# Side-chain replacements in a minibinder against a DUF1805 protein

The target was a DUF1805 domain-containing protein from Methanosarcinales, and the sequence used may represent a single domain of it. Its site spanned several strands, their adjoining loops and a helix.

Target sequence: MKIRLSGGEAHCYLIPIEPAPLIVIAARRGFVMCGYLDMRAVEEMGVAAAKVRGVHSFNDVLNAQIVEATSCARQMGVSVGMRGKDALERMC

Starting minibinder, 94 residues: NRSEEERDKIIEAGIRIFRDLPGSEQAKAALALALIFLLQQPGIPVPSMERHFRRFLEVFSDPDEARRFLEKDIGPFIPPERREVLLKFLREQQ

Computed backbone of the complex, before any changes:
Amino acid sequence: MKIRLSGGEAHCYLIPIEPAPLIVIAARRGFVMCGYLDMRAVEEMGVAAAKVRGVHSFNDVLNAQIVEATSCARQMGVSVGMRGKDALERMC
Amino acid sequence: NRSEEERDKIIEAGIRIFRDLPGSEQAKAALALALIFLLQQPGIPVPSMERHFRRFLEVFSDPDEARRFLEKDIGPFIPPERREVLLKFLREQQ
């Protein structure tokens, strides 16, 4: 599924697994993901990524606050406490 | 812990992201993270690990690229015994 951001399109994926769905929203230069995101692994990969928690829908991800972000994402202006939508805009 | 149906969904999602966004560093990362997540789950049988890894390998056109991805991007984040299972499996495919 695609959504329109101010800076471009993002691709949304939801996988219905227990106890909460696995959700990814990918902008051109990085992505925001639910609590399943392994921050150690994604940091070592050198990509821009940020984690949100307690999410069950794409809208939840967009409105949730970033709890962790990779070094690459932080260099693009992503910070802890930022809304997922605003983080995705930084990574367009 | 997880059913084979959920395991299939996780790997299928990683593959779908990779195919939707070919050449993207984010797509490669999403594919790797899906496999890492699966291979960290308690109780996954060896045949299941090999079956899902075979599907992962089919996404790569170059077997050497797949091997490097396993060694560099997957292996450090999964249990050593599971890493060895997959490395052995990969050698047997050559």

In the starting model, binder helix 1 ran along target Y13, I15 and I17, helix 2 lay across target F31, L37, V42, M45 and V47, and a binder loop reached the target's helix. All structures and binding outcomes here were computational predictions, and none was measured. Each trial applied its replacements to the running best, which at first was the starting binder.

## The edges of the binding face

Trial 1 tested K72->R + F77->V. Binder K72 had no steady target contact, while F77 rested on target R40, A41 and E44. The variant was a far poorer predicted binder, with no reliable placement on the target, and was dropped. Valine probably could not cover the helix surface that the ring had covered.

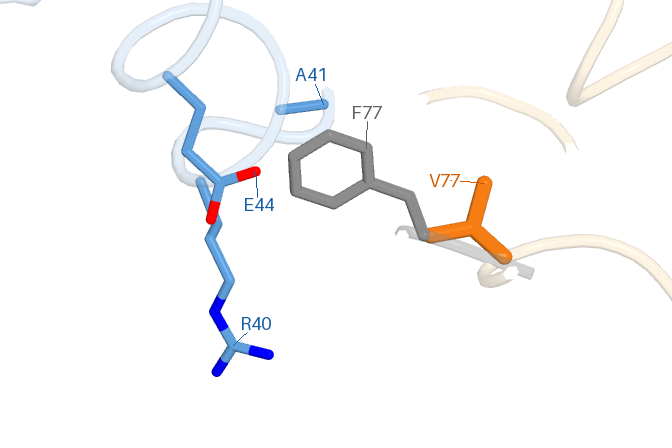
F77->V beside target R40, A41 and E44, with the old side chain gray, the new one orange and target residues blue. Each close-up shows one of several predicted models, with close polar atoms joined by dashes; the text goes by what most predictions agree on, which may be fewer bonds.

Trial 2 combined A13->T + K72->R. Binder A13 touched target I15, and K72 lay off the interface. The prediction was essentially unchanged, so the starting design stayed. T13 reached target Y13 as well as I15, R72 made no steady contact, and small gains and losses occurred elsewhere. The apparent tolerance of R72 pointed to F77->V as the likelier cause of the preceding loss.

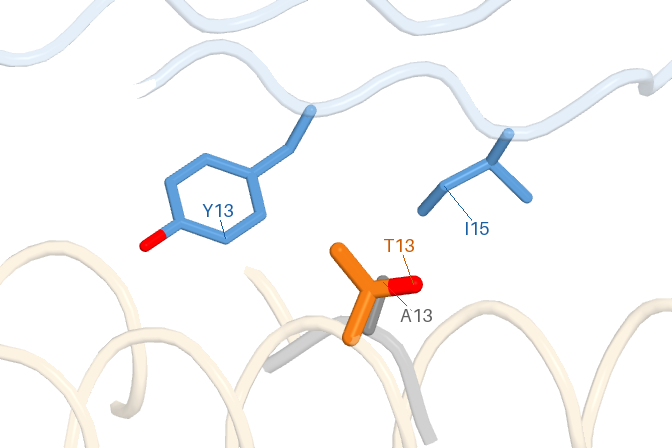
A13->T with target Y13 and I15.

Trial 3 introduced L21->H + F53->L. Binder L21 leaned on target H11, whereas F53, in helix 3, had no regular target partner. The modelled interface deteriorated sharply, and the pair was discarded. H21 still touched target H11 and the contacts shifted little, leaving the loss largely unexplained. A more polar residue at 21 or altered packing within the binder could have been responsible.

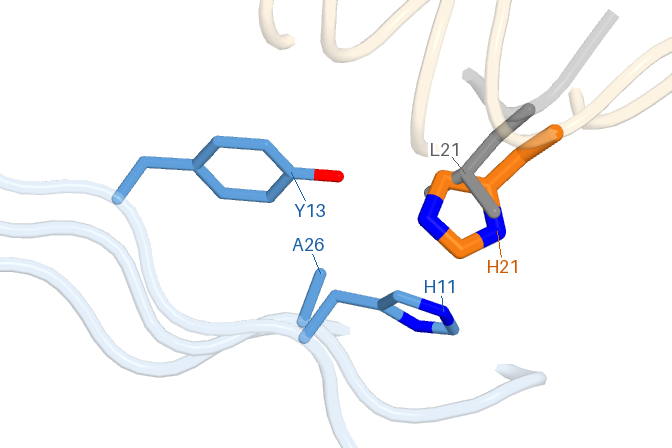
L21->H near target H11, Y13 and A26.

## Side chains along binder helices 1 and 2

In trial 4, I10->F + F37->V altered two binder residues that touched target I17, with F37 also meeting target Y36. This variant came out far behind in the prediction and was not kept. No dependable complex emerged. Added bulk at 10 may have crowded the target loop, or the short valine may have left a gap.

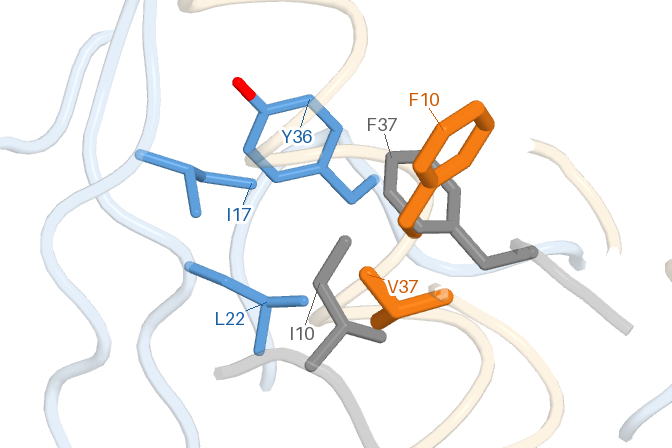
F37->V + I10->F near target I17, L22 and Y36, with the variant laid onto the earlier design's pose.

Trial 5 made I17->V + L21->S, where binder I17 had packed against target Y13 and L21 against target H11. The pair was expected to hurt binding badly and was set aside. The binder's position became uncertain, plausibly because both replacements removed nonpolar surface from the same target strand.

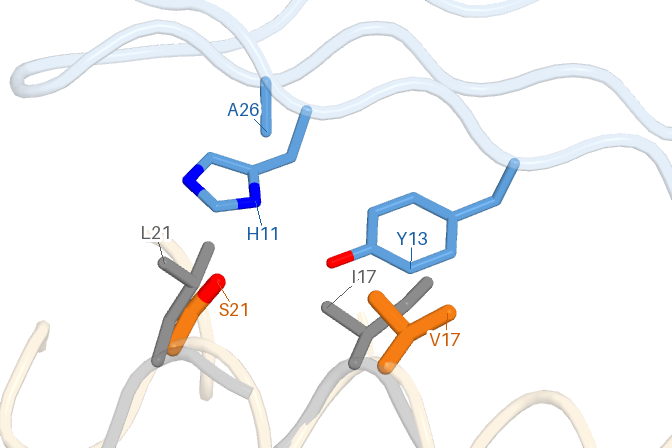
L21->S + I17->V near target H11, Y13 and A26, superimposed on the earlier design's pose.

Trial 6 paired A32->L + F77->W. Binder A32 sat against target M45, and F77 against R40, A41 and E44 of the same target helix. A large deterioration of the modelled interface followed, so the running best stood. No convincing pose was found. Both side chains had grown, and either might have held the binder away from that helix.

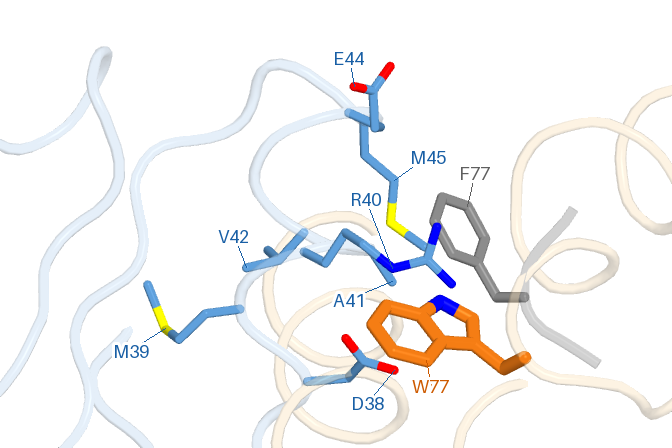
F77->W beside target R40, A41, E44 and M45, shown in the earlier design's pose.

Trial 7 examined L21->T + A29->V. The original binder residues contacted target H11 and V47, respectively. The result, a much poorer predicted binder without a well-defined docking position, was rejected. Threonine may have offered too little nonpolar reach at 21, or branched valine may have been too large at 29.

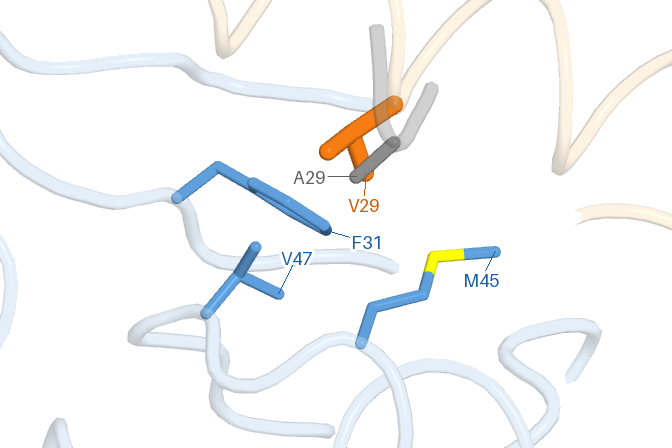
A29->V among target F31, M45 and V47.

Trial 8 applied A29->E + L33->I. Binder A29 faced target V47, and L33 nestled among target F31, L37, V42 and M45. The design fell far behind in the prediction and went no further. Its placement was unresolved. Glutamate brought charge to a hydrophobic patch, while isoleucine moved a branch closer to the helix backbone, and either could have spoiled the fit.

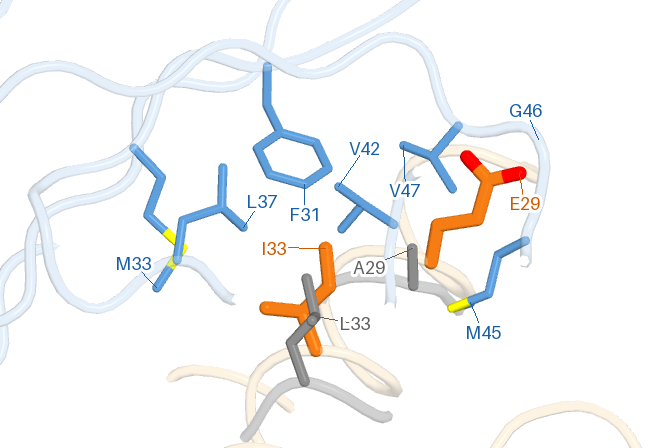
L33->I + A29->E with target F31, L37, V42, M45 and V47.

Trial 9 joined I17->V + E25->F. Binder I17 lay on target Y13, and E25 only grazed target V47. These replacements were expected to hurt considerably and were not retained. The model again lacked a trustworthy pose. A second loss involving V17 suggested that isoleucine's extra carbon mattered, although it was never removed on its own.

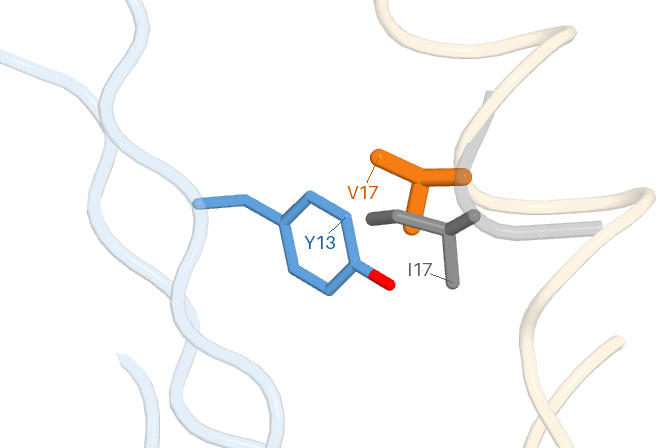
I17->V next to target Y13, overlaid on the earlier design's pose.

## Binder helix 4 and contacts near the target's P16–E18 loop

Trial 10 tested K9->A + F69->L. Binder K9 brushed target I15 and P16, while F69, in helix 4, made no lasting target contact. The modelled interface improved greatly, and this variant became the running best. A9 only skimmed target I15 and L69 stayed off the interface, but binder I17 gained target V24 and binder D73 gained target M45. The benefit therefore seemed indirect, perhaps a resettling of the helices, and could not be assigned to either replacement.

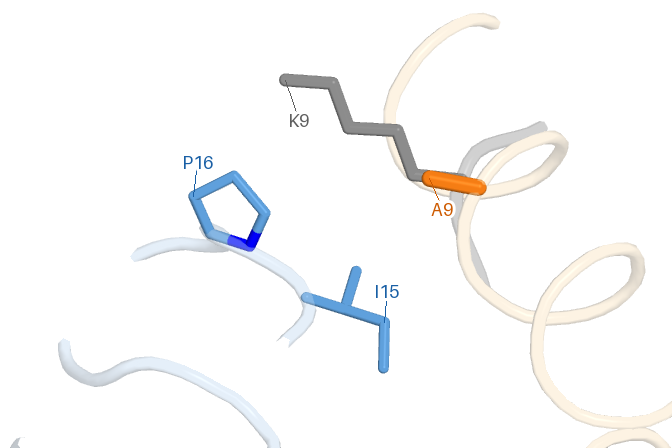
K9->A beside target I15 and P16.

Trial 11 made F37->H + F77->V on that new background. Binder F37 had met target I17 and Y36, and F77 had covered target R40, A41 and E44. The variant was a far poorer predicted binder and was abandoned. It could not be docked with confidence. The result agreed with the earlier suspicion of V77, though a polar histidine on a hydrophobic patch may also have contributed.

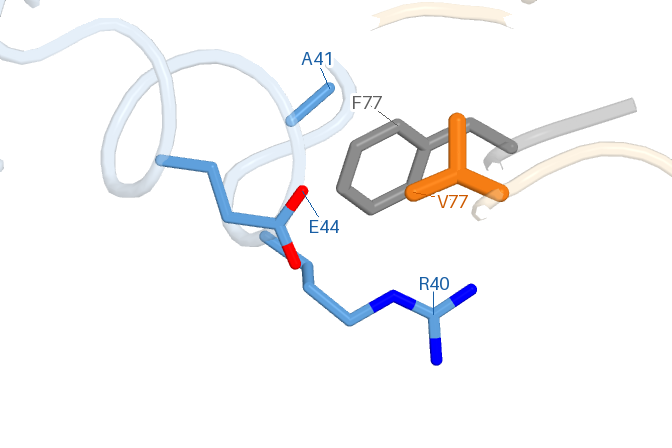
F77->V facing target R40, A41 and E44.

Trial 12 introduced E6->R + A29->N. Binder E6 touched target I17 and hydrogen-bonded to the backbone of target E18, while A29 adjoined target V47. The modelled interface deteriorated severely, leaving the trial 10 design in place. No credible binding arrangement remained. The charge reversal may have disturbed the loop contact, but this was also the third loss involving a larger residue at 29, which suggested limited room there.

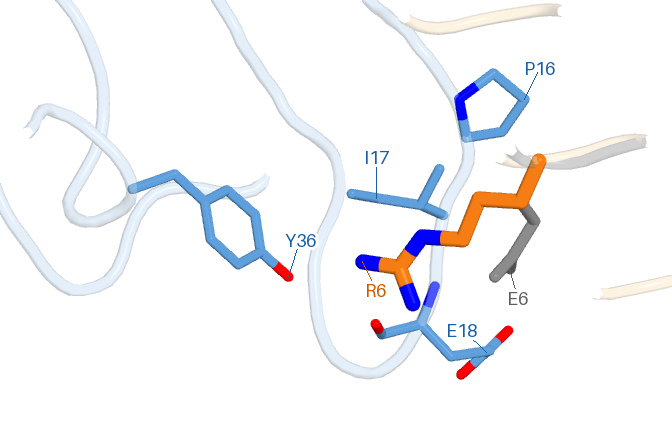
E6->R near target P16, I17, E18 and Y36, placed on the earlier design's pose.

## Binder helix 2 and the target's R28–R29 loop

Trial 13 combined Q26->H + A34->L. Binder Q26 hydrogen-bonded to the backbone of target R29 and lay against target R29, G30 and F31, while A34 had no steady target contact. The pair came out ahead in the prediction and became the running best. H26 hydrogen-bonded to the backbone of target A27, R28 and G30, and extended its packing to target R28 and V47. Binder L34 reached target L22 and L37, and binder A30 met target F31, although binder E6 lost its hydrogen bond. A ring suited to the loop and a leucine filling hydrophobic space could both have helped.

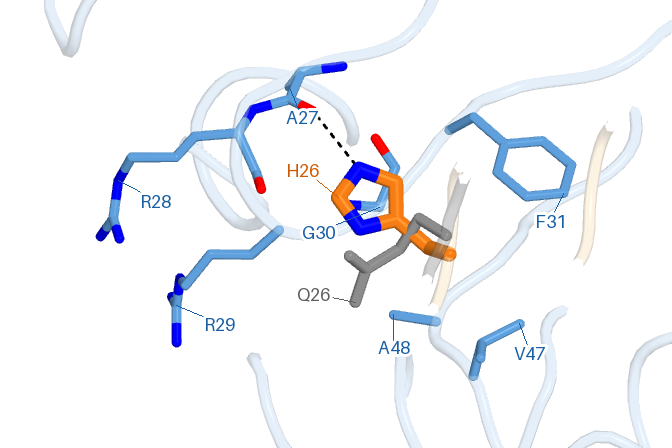
Q26->H with target A27, R28, R29, G30, F31 and V47.

Trial 14 applied A9->R + H26->P. Binder A9 scarcely reached target I15, whereas H26 held the loop contacts just described. The variant finished about level in the prediction and was not adopted. P26 lost the hydrogen bonds but still packed against target R29, G30, F31 and V47. R9 touched target P16 and bonded to its backbone, and binder E6 recovered its bond to target E18. Either these gains offset the losses, or packing mattered more than hydrogen bonding at 26.

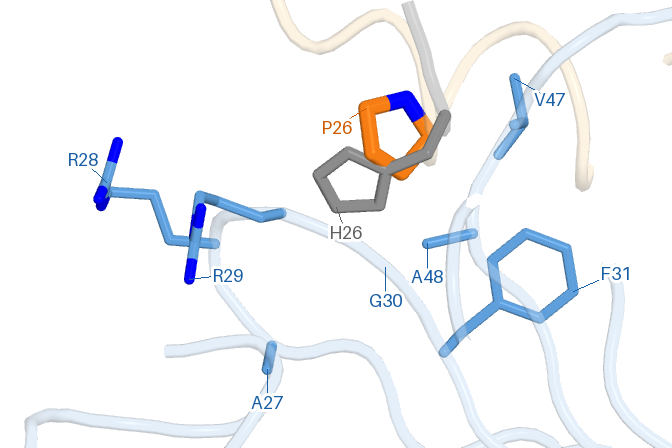
H26->P with target A27, R28, R29, G30, F31 and V47.

## The two flanks of the interface

Trial 15 tested R2->T + F37->L. Binder R2 touched target I17 and bonded to the backbone of target E18, while F37 by then contacted target I17, L22, Y36 and L37. The pair was expected neither to help nor to hurt appreciably, and the running best was retained. T2 lost contact with the target, but the new leucine kept target L22 and Y36. Binder E6 regained its bond to target E18, and binder I10 reached target L22. In this background, a sizeable hydrophobic side chain apparently sufficed at 37.

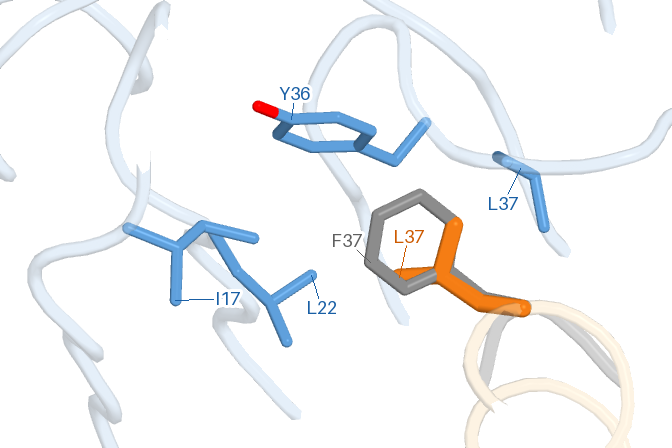
F37->L among target I17, L22, Y36 and L37.

Trial 16 paired E25->S + F77->Y. Binder E25 made only glancing contact with target V47, and F77 lay on target R40, A41 and E44. The modelled interface was about as good as before, so the variant was not carried forward. S25 remained marginal, and Y77 kept target R40 and A41 but lost E44. Given the losses involving valine and tryptophan, a six-membered aromatic ring seemed the best fit at 77.

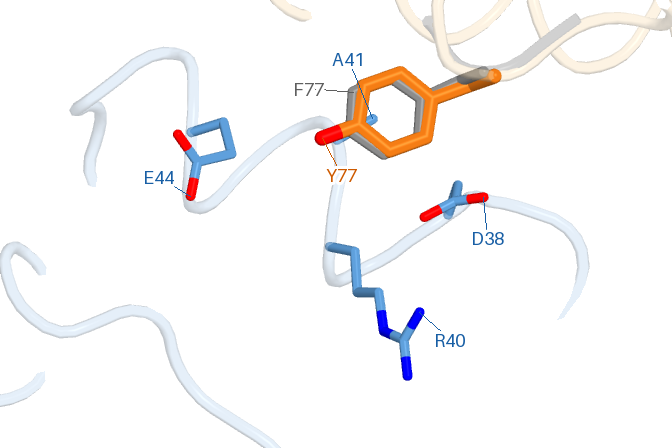
F77->Y beside target D38, R40, A41 and E44.

## The whole complex

The overall best was the trial 13 design, carrying K9->A + Q26->H + A34->L + F69->L. It was a far better predicted binder than the start, with a confidently modelled interface.

Final sequence: NRSEEERDAIIEAGIRIFRDLPGSEHAKAALALLLIFLLQQPGIPVPSMERHFRRFLEVFSDPDEARRLLEKDIGPFIPPERREVLLKFLREQQ

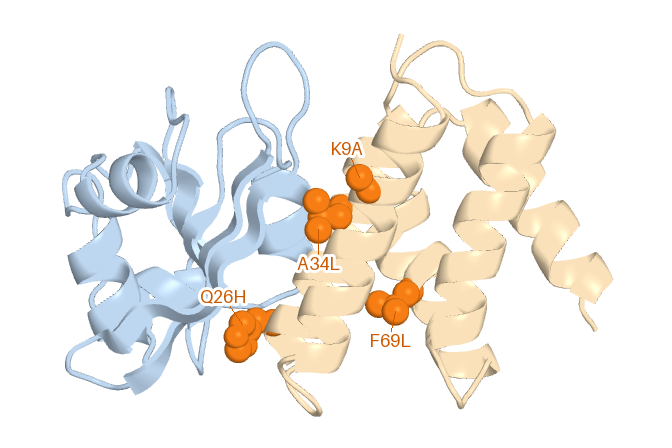
The final complex, with the target pale blue, the binder pale orange and side chains differing from the start as orange spheres.

## What the target wanted from a binder

The predictions favored a hydrophobic center on binder helix 2. Leucines at 33 and 34 together covered target L22, F31, L37 and V42, and phenylalanine or leucine at 37 met target L22 and Y36. Alanines at 29, 30 and 32 lay close to target F31, M45 and V47.

Around that center, the favored designs had isoleucine at binder position 17 against target Y13 and V24, D20 hydrogen-bonded to target Y13, and leucine at 21. Histidine at 26 fitted the target's R28–R29 loop, with proline tolerated alongside R9, and phenylalanine or tyrosine at 77 lay on the target helix. Binder positions 2, 9, 13, 25 and 72 appeared more permissive, while the largest predicted gain came from A9 with L69, neither a substantial contact.

The predictions disfavored variants with larger residues at binder 29 or 32, valine at 17, polar residues at 21, isoleucine at 33, valine or histidine at 37, and valine or tryptophan at 77. Because every trial changed two residues, each of these single-position preferences remained an inference.